Q: What is the target?

A: A phosphoadenosine phosphosulfate reductase family protein from Actinomycetes, or possibly one domain of it.

Q: The target sequence is: MTHVVQYSGGIGSWAAAQRVAAEHGTGNLVLLFADTGVEDDDLYRFLEESAAQLGAPLVRVADGRTQFEVFTDQRFLGNSRLAPCSAHLKQRPCRRWLEANADPARTVLHVGIDWSETRRLPAIVKGWAPWTVRFPMCDEPHLTKRQMLDWARALDVTPPRLYELGFAHNNCGGACVRAGQRQWKHLLATFPDRYAAAEASEQRIRADLGDVAILRERVRGESRPLTLTELRRRQQDTLL

The starting binder, a 70-residue minibinder, is: KELTEEEIAKSERIKEFAIKQYKKALKKVKKSKGGNPEEIKKKLIIAYQFMVPPYVPGMSEEEFIKKVLE

Here is the predicted structure of the unmutated complex.
């Protein structure tokens, strides 16, 4: 039986891999990483260090595009409600690798989604058919993110720096289009060049598509686009 | 509560893996940080909490630390 872990560089996928290795050993364990090309540099250090700590091979797959290139190709700007970049940059490359390298009858895919999101499990299982899917972090004991980070430290694995810098997730270098205003404000303060790059990409897509934006806001009960340019301008005004 | 044969086998595999993992981590800490005994013990206590009582009934913290240090 081959065990494949979707290995994103987040602490949840690391903890899932720890549980899989503990139960099944490492002899038939594969850590499958879909590289978006826009990850924080420390994510790659964490992937390599943690894979070495586990004693399991790290397999990298990639679509080759960035999330904004996917949005341009789809003629759609991803946002918190719908972000096609995950399907194109993560799910498809992983599925292609599985189809080329794994027998569904002899393979279990492990996904690091936890017990707080169990309503999502049926769709994930259906989307990965015919592969058997397991969810190690849904098993008891249920762990918090803080506990998983402490666990990595106890194994002398340095956790990803984005968590220490105040980001909830270790993805897309902190520039995830599914994130809310609070994270984008934090990105502006922490990595202004990453914010500027996302802002420029949003402006370019708006030139083609019109009044679209990564963020939205409610004004008198009505939802409307909130651009990264406008968010930045508001933040600069409040500093005065 | 009686554990099934499968649950006992799983518990034994997890014990073995946990001890191996932390021996490996201990070796790395000694190499890079000079092997401070109090810091090592602190790490092992944390490791015990995450890998042993939730999964491995009956193994004490003292037993785990002793096994890792062998």
């Amino acid at each position: 039986m081959t065990h494949v872990v979707q290995y994103s560089g987040g602490i949840g996928s690391w903890a899932a891999a720890q549980r899989v290795a503990a139960e099944h050993g490492t002899g038939n364990l594969v850590l499958l990483f879909a590289d978006t090309g826009v990850e924080d540099d420390d994510l790659y250090r964490f992937l390599e260090e943690s894979a070495a700590q586990l004693g399991a091979p790290l397999v990298r797959v990639a679509d080759g595009r960035t999330q904004f290139e996917v949005f341009t190709d789809q003629r759609f700007l991803g946002n918190s409600r719908l972000a096609p970049c995950s399907a194109h940059l993560k799910q498809r490359p992983c599925r292609r690798w599985l189809e080329a390298n794994a027998d569904p009858a002899r393979t279990v895919l492990h996904v690091g989604i936890d017990w707080s999101e169990t309503r999502r499990l049926p769709a994930i299982v259906k989307g990965w058919a015919p592969w058997t899917v397991r969810f190690p972090m849904c098993d008891e004991p249920h762990l918090t993110k803080r506990q998983m980070l402490d666990w990595a430290r106890a194994l002398d694995v340095t956790p990803p720096r984005l968590y220490e810098l105040g980001f909830a997730h270790n993805n897309c270098g902190g520039a995830c289009v599914r994130a809310g205003q609070r994270q984008w404000k934090h990105l502006l303060a922490t990595f202004p060049d990453r914010y500027a790059a996302a802002e420029a990409s949003e402006q370019r897509i708006r030139a083609d598509l019109g009044d679209v934006a990564i963020l939205r806001e409610r004004v008198r009960g009505e939802s409307r686009p909130l651009t990264l340019t406008e968010l930045r301008r508001r933040q600069q005004d409040t500093l005065l | 509560k009686e554990l099934t044969e499968e649950e006992i086998a799983k518990s034994e595999r997890i014990k073995e893996f946990a001890i191996k993992q932390y021996k490996k981590a201990l070796k790395k800490v000694k190499k890079s940080k000079g092997g401070n005994p109090e810091e090592i013990k602190k790490k092992l206590i944390i490791a015990y909490q995450f890998m042993v009582p939730p999964y491995v009934p009956g193994m004490s913290e003292e037993e785990f630390i002793k096994k890792v240090l062998e």

Where does it sit?

A: Its first helix runs along the target's Ala21, Ala22, Glu23 and Gln53 toward Leu155 and Asp156. Its second helix covers the target's Leu143, Trp151 and Ala154, and the following loop reaches the target's Pro141. All structures and outcomes here are computed, and none comes from an assay.

Q: The first mutant changes serine 32 to lysine, lysine 43 to arginine and alanine 47 to valine. Ser32, in the first helix, has no steady contact. In the second, Lys43 bonds to the target's Arg153 backbone and Asp156, while Ala47 grazes its Ala154. Does predicted binding drop?

A: No, it climbs, and this becomes the parent sequence, the best design so far. Lys32 forms a salt bridge with Asp156, Arg43 keeps both bonds and rests on Ala154, and Val47 packs against Ala154 and the target's Leu155. Added charge pairing and nonpolar contact probably help, though no single mutation can take the credit.

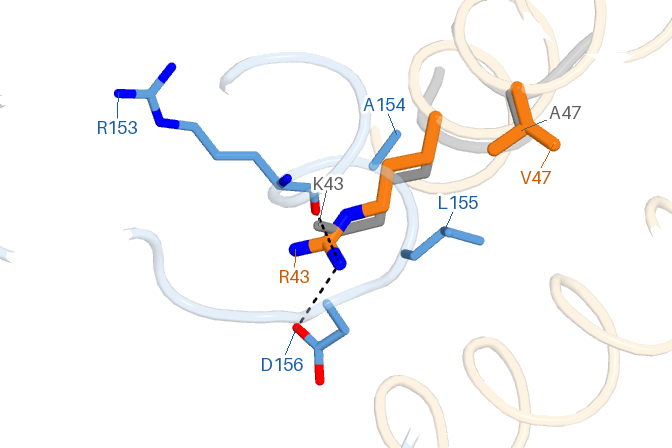
Binder lysine 43 to arginine and alanine 47 to valine near target Arg153 to Asp156, with old side chains gray, new ones orange and target residues blue. Dashes in these pictures mark polar contacts in a single prediction; a bond that most other predictions lack is treated as absent in the text.

Q: Lys32 pairs with the target's Asp156, Met51 in the second helix lies on its Trp151, and the loop's Tyr55 touches its Arg19 and Pro141. What do lysine 32 to histidine, methionine 51 to leucine and tyrosine 55 to leucine do together?

A: They loosen the predicted interaction, so the parent sequence stays. Leu51 still meets Trp151, but His32 and Leu55 make no lasting contact. Losing the salt bridge and tyrosine's hydrogen bond to Arg19 may contribute.

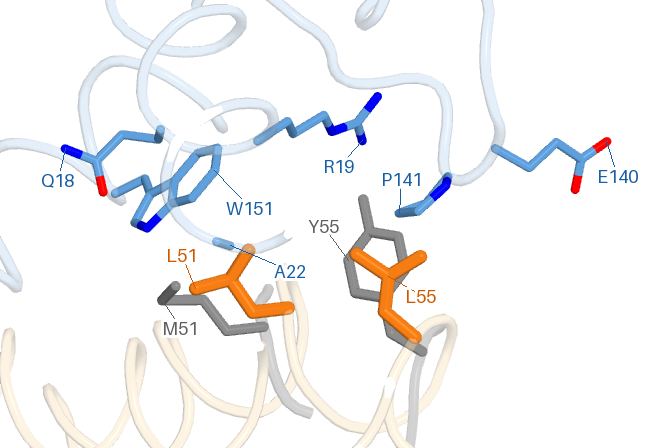
Binder methionine 51 to leucine and tyrosine 55 to leucine near target Arg19, Pro141 and Trp151.

Q: In the first helix, Ile14 rests on the target's Ala22, Lys28 brushes its Asp156 and Lys32 pairs with that aspartate. Is combining isoleucine 14 to leucine, lysine 28 to glutamate and lysine 32 to glutamine an upgrade?

A: No, it's a large predicted downgrade, and the binder cannot be placed reliably. Removing two positive charges and adding a negative one near Asp156 is a plausible cause, but the mutations cannot be separated.

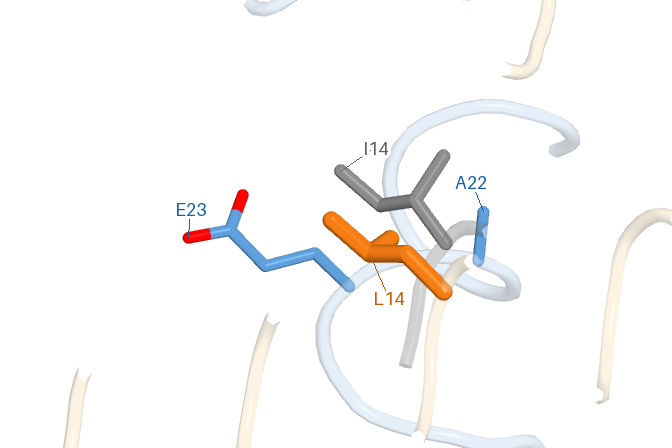
Binder isoleucine 14 to leucine near target Ala22 and Glu23.

Q: Tyr22, in the first helix, lightly touches the target's Ala154 and Leu155. What's the predicted effect of tyrosine 22 to aspartate?

A: Neutral, so it is not kept. Asp22 only skims Leu155, suggesting that the tyrosine contributes little on balance.

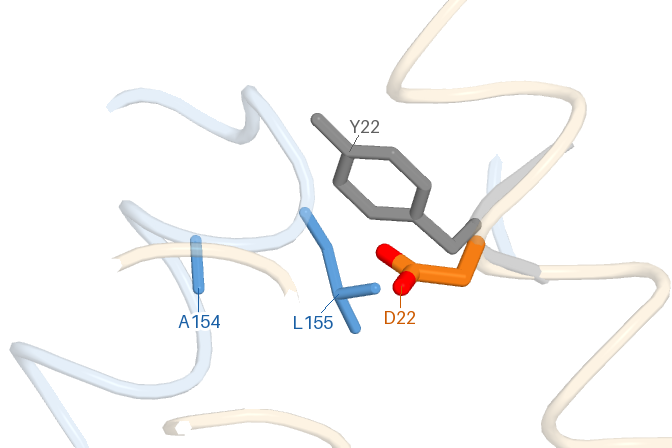
Binder tyrosine 22 to aspartate near target Ala154 and Leu155.

Q: Phe17, in the same helix, covers the target's Ala21 and Ala22. Does phenylalanine 17 to aspartate reduce predicted binding?

A: Yes, greatly, leaving no trustworthy model of the complex. A short, charged side chain is probably a poor cover for two alanine methyl groups.

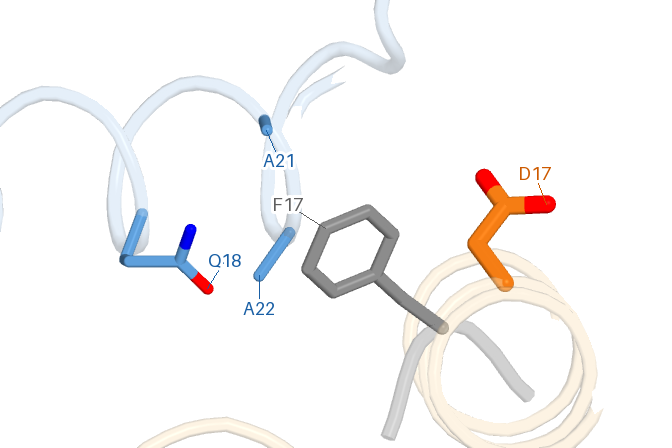
Binder phenylalanine 17 to aspartate near target Gln18, Ala21 and Ala22.

Q: Arg13, one turn earlier, just reaches the target's Ala22 and Glu23. In the model, does arginine 13 to histidine tighten or loosen the complex?

A: It loosens the modelled complex. His13 gains a hydrogen bond to the target's Gly25 backbone, while the binder's Val47 slips off the target's Ala154. These contacts offer no clear explanation.

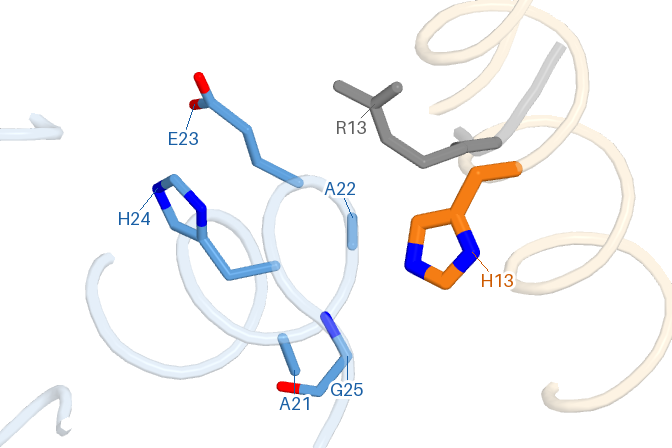
Binder arginine 13 to histidine near target Ala21 to Gly25.

Q: Ile19, in the first helix, has no steady contact with the target. Judge isoleucine 19 to leucine: does predicted binding drop?

A: Yes, it drops. Leu19 makes no steady contact either, but the binder's Val47 again leaves the target's Ala154. The effect may be indirect, through the packing of the binder's own helices.

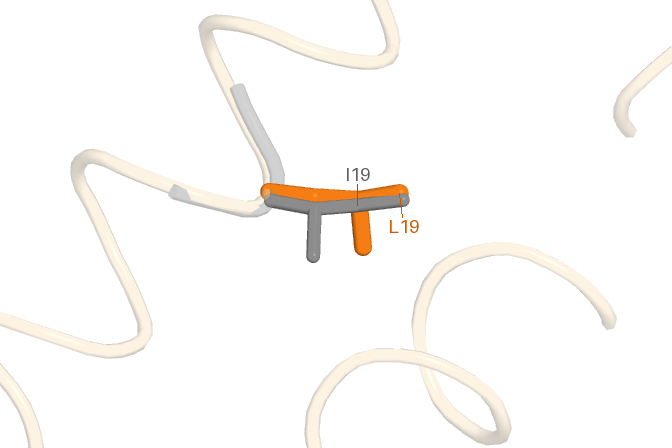
Binder isoleucine 19 to leucine, with no target residue close enough to draw.

Q: Lys28 only brushes the target's Asp156. Say what lysine 28 to tyrosine does to the interaction.

A: It loosens the predicted interaction. Tyr28 lies against Asp156, and the binder's Gln21 loses a hydrogen bond to the target's Gln53 backbone. A positive charge probably suits this acidic neighborhood better than a ring.

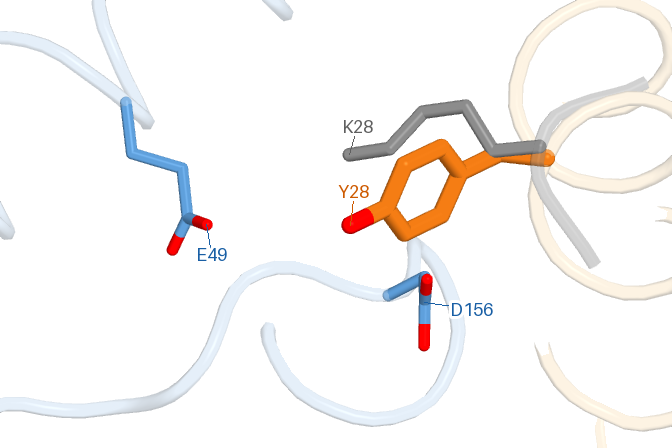
Binder lysine 28 to tyrosine near target Glu49 and Asp156.

Q: Gln21, in the first helix, hydrogen-bonds to the side chain and backbone of the target's Gln53. Is glutamine 21 to glycine an upgrade over the parent sequence?

A: No, it's a predicted downgrade. Gly21 has only faint contact with the target's Leu155, and the binder's Lys24 also loses its bond to Gln53. Glycine has no side chain for those bonds and may destabilize the helix too.

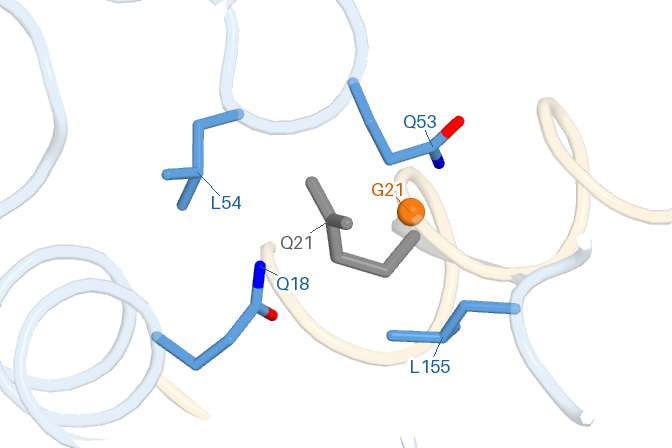
Binder glutamine 21 to glycine near target Gln18, Gln53, Leu54 and Leu155.

Q: Phe50, in the second helix, sits against the target's Leu143, Gln147 and Trp151. What's the predicted effect of phenylalanine 50 to isoleucine?

A: Positive, and this becomes the parent sequence. Ile50 keeps Leu143 and Trp151 but releases Gln147. The binder's Gln21 trades its Gln53 backbone bond for contacts with the target's Gln18 and Leu155. A smaller hydrophobic side chain may let the helices seat better. Val47 leaves Ala154 here too, so that loss alone cannot explain the earlier setbacks.

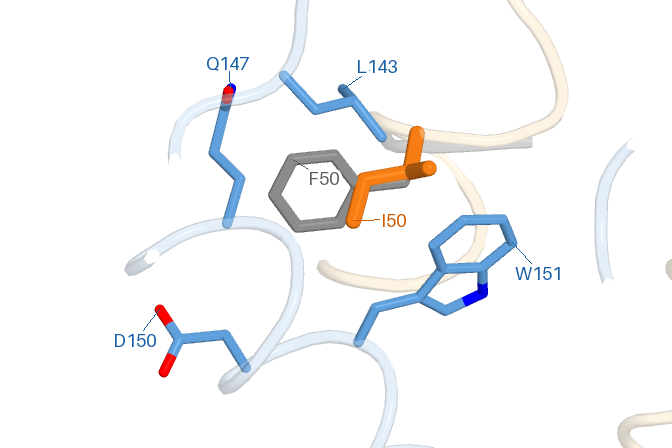
Binder phenylalanine 50 to isoleucine near target Leu143, Gln147, Asp150 and Trp151.

Q: Phe17 still covers the target's Ala21 and Ala22. Does phenylalanine 17 to histidine reduce predicted binding?

A: Yes, it reduces it, so Phe17 stays. His17 touches both alanines, but its smaller, more polar ring may match them less well in this parent sequence.

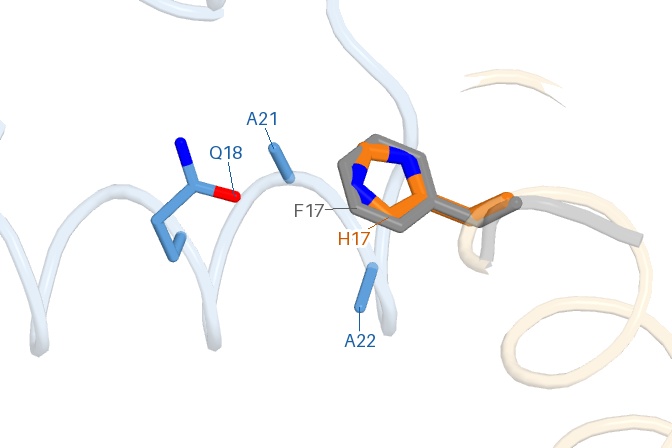
Binder phenylalanine 17 to histidine near target Gln18, Ala21 and Ala22.

Q: Tyr22 now rests on the target's Leu155. Does tyrosine 22 to phenylalanine tighten or loosen the modelled complex?

A: It tightens the modelled complex greatly, and becomes the parent sequence. Phe22 only grazes the target's Ala154 and Leu155, so direct contacts don't explain the gain. Perhaps a purely nonpolar ring fits here better than either polar option, tyrosine or aspartate.

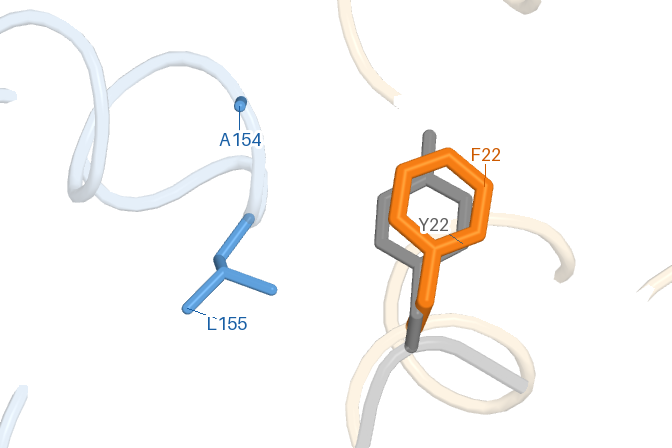
Binder tyrosine 22 to phenylalanine near target Ala154 and Leu155.

Q: In this parent sequence, Phe17 lies on the same two target alanines. With phenylalanine 17 to histidine, does predicted binding drop?

A: No, it holds steady, and the mutation is not kept. His17 retains both alanines and now hydrogen-bonds to the target's Gln18, while the binder's Gln21 gains bonds to the target's Gln53. These may offset the earlier cost, showing how a mutation's effect can depend on its surroundings.

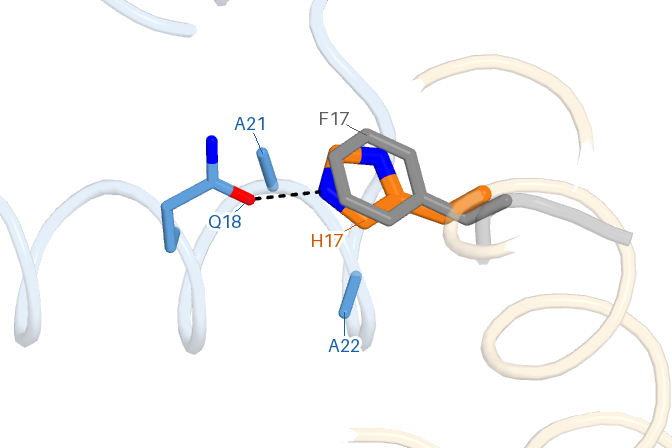
Binder phenylalanine 17 to histidine beside target Gln18, Ala21 and Ala22.

Q: Phe17 covers those alanines, Val29 in the first helix touches the target's Asp156, and Tyr55 skims its Arg19, Glu140 and Pro141. What do phenylalanine 17 to histidine, valine 29 to isoleucine and tyrosine 55 to phenylalanine do together?

A: Nothing notable; the predicted interaction holds and the parent sequence stays. His17 again bonds to the target's Gln18, Ile29 keeps Asp156, and Phe55 has no lasting contact. Tyrosine's light contacts seem dispensable in this combination.

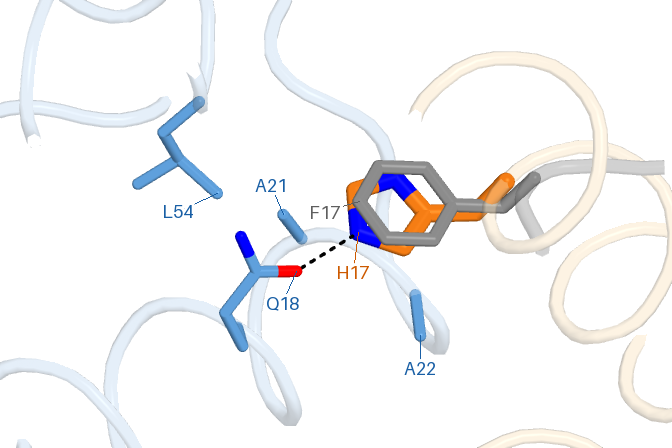
Binder phenylalanine 17 to histidine near target Gln18, Ala21, Ala22 and Leu54.

Q: Glu70, at the binder's C-terminus, has no steady target contact. Is glutamate 70 to lysine an upgrade?

A: No, it's a sideways move in the predictions and is left out. Lys70 finds no partner either, so the charge is probably too distant to matter.

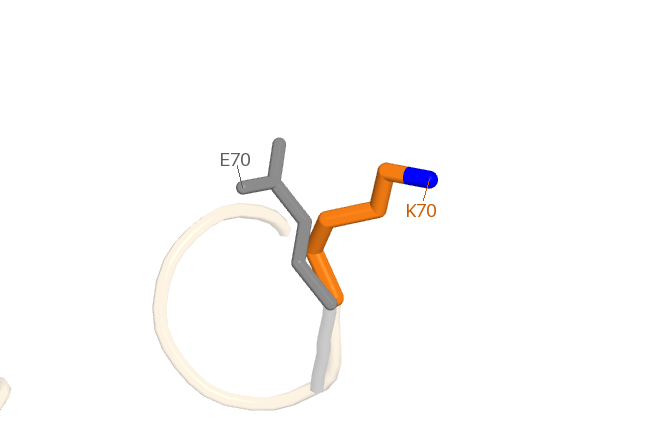
Binder glutamate 70 to lysine, with no target residue near enough to show.

Q: Val29 leans on the target's Asp156. What's the predicted effect of valine 29 to threonine?

A: Neutral, so Val29 stays. Thr29 hydrogen-bonds to Asp156 and the binder's Lys28 pairs with the target's Glu49, but the binder's Arg43 loses its Asp156 salt bridge. The gains and losses appear to cancel.

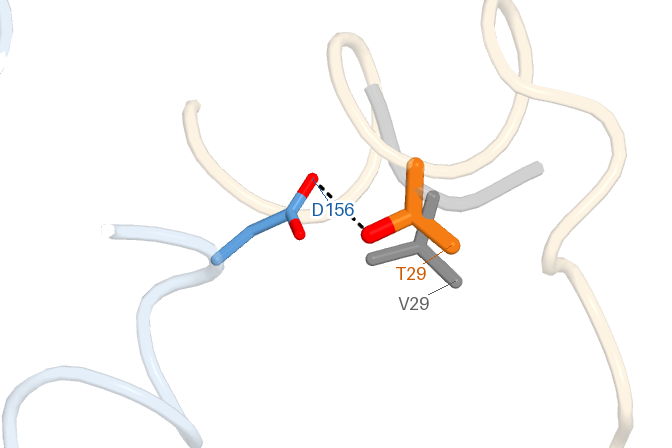
Binder valine 29 to threonine near target Asp156.

Q: Arg13 now hydrogen-bonds to the target's Glu23 backbone. Does arginine 13 to leucine reduce predicted binding?

A: No, predicted binding holds, and the parent sequence is unchanged. Leu13 gives up that bond and only brushes the target's Ala22. Arginine therefore seems inessential, although histidine fared worse in an earlier parent sequence.

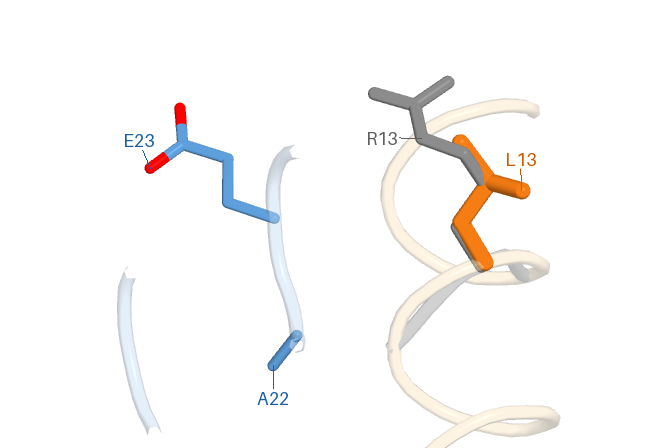
Binder arginine 13 to leucine near target Ala22 and Glu23.

Q: Which design is best overall?

A: The one carrying Phe22, Lys32, Arg43, Val47 and Ile50. It is predicted to bind far better than the start, with a confidently modelled interface.

Its sequence is: KELTEEEIAKSERIKEFAIKQFKKALKKVKKKKGGNPEEIKKRLIIVYQIMVPPYVPGMSEEEFIKKVLE

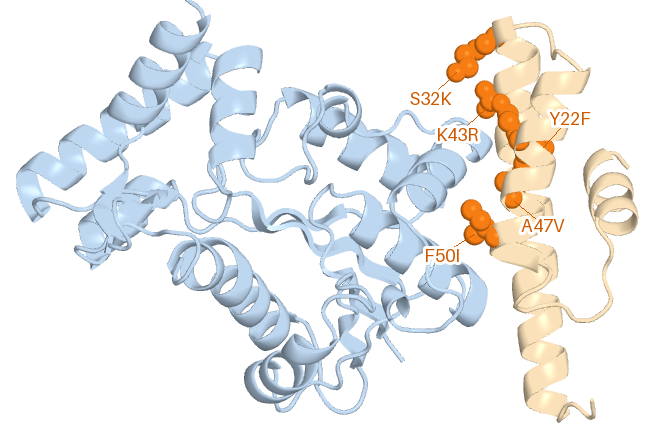
The whole final complex, with the target pale blue, the binder pale orange and side chains that differ from the start as orange spheres.

Q: What does this target want from a binder?

A: The predictions favor nonpolar cover for two patches. Binder Ile14 and Phe17 lie over the target's Ala21 and Ala22, while binder Ile46, Val47, Ile50 and Met51 cover the target's Leu143, Trp151, Ala154 and Leu155. Isoleucine is preferred to phenylalanine at binder position 50, and phenylalanine strongly to tyrosine at 22.

Around these patches they favor glutamine at 21 for hydrogen bonding, and positive side chains at 28, 32 and 43 near the target's Asp156, though the evidence for 32 and 43 comes only from combined mutations.

They disfavor aspartate at 17, glycine at 21, histidine at 13, leucine at 19 and tyrosine at 28, and caution against stripping positive charge from around Asp156. Histidine at 17 is at best neutral.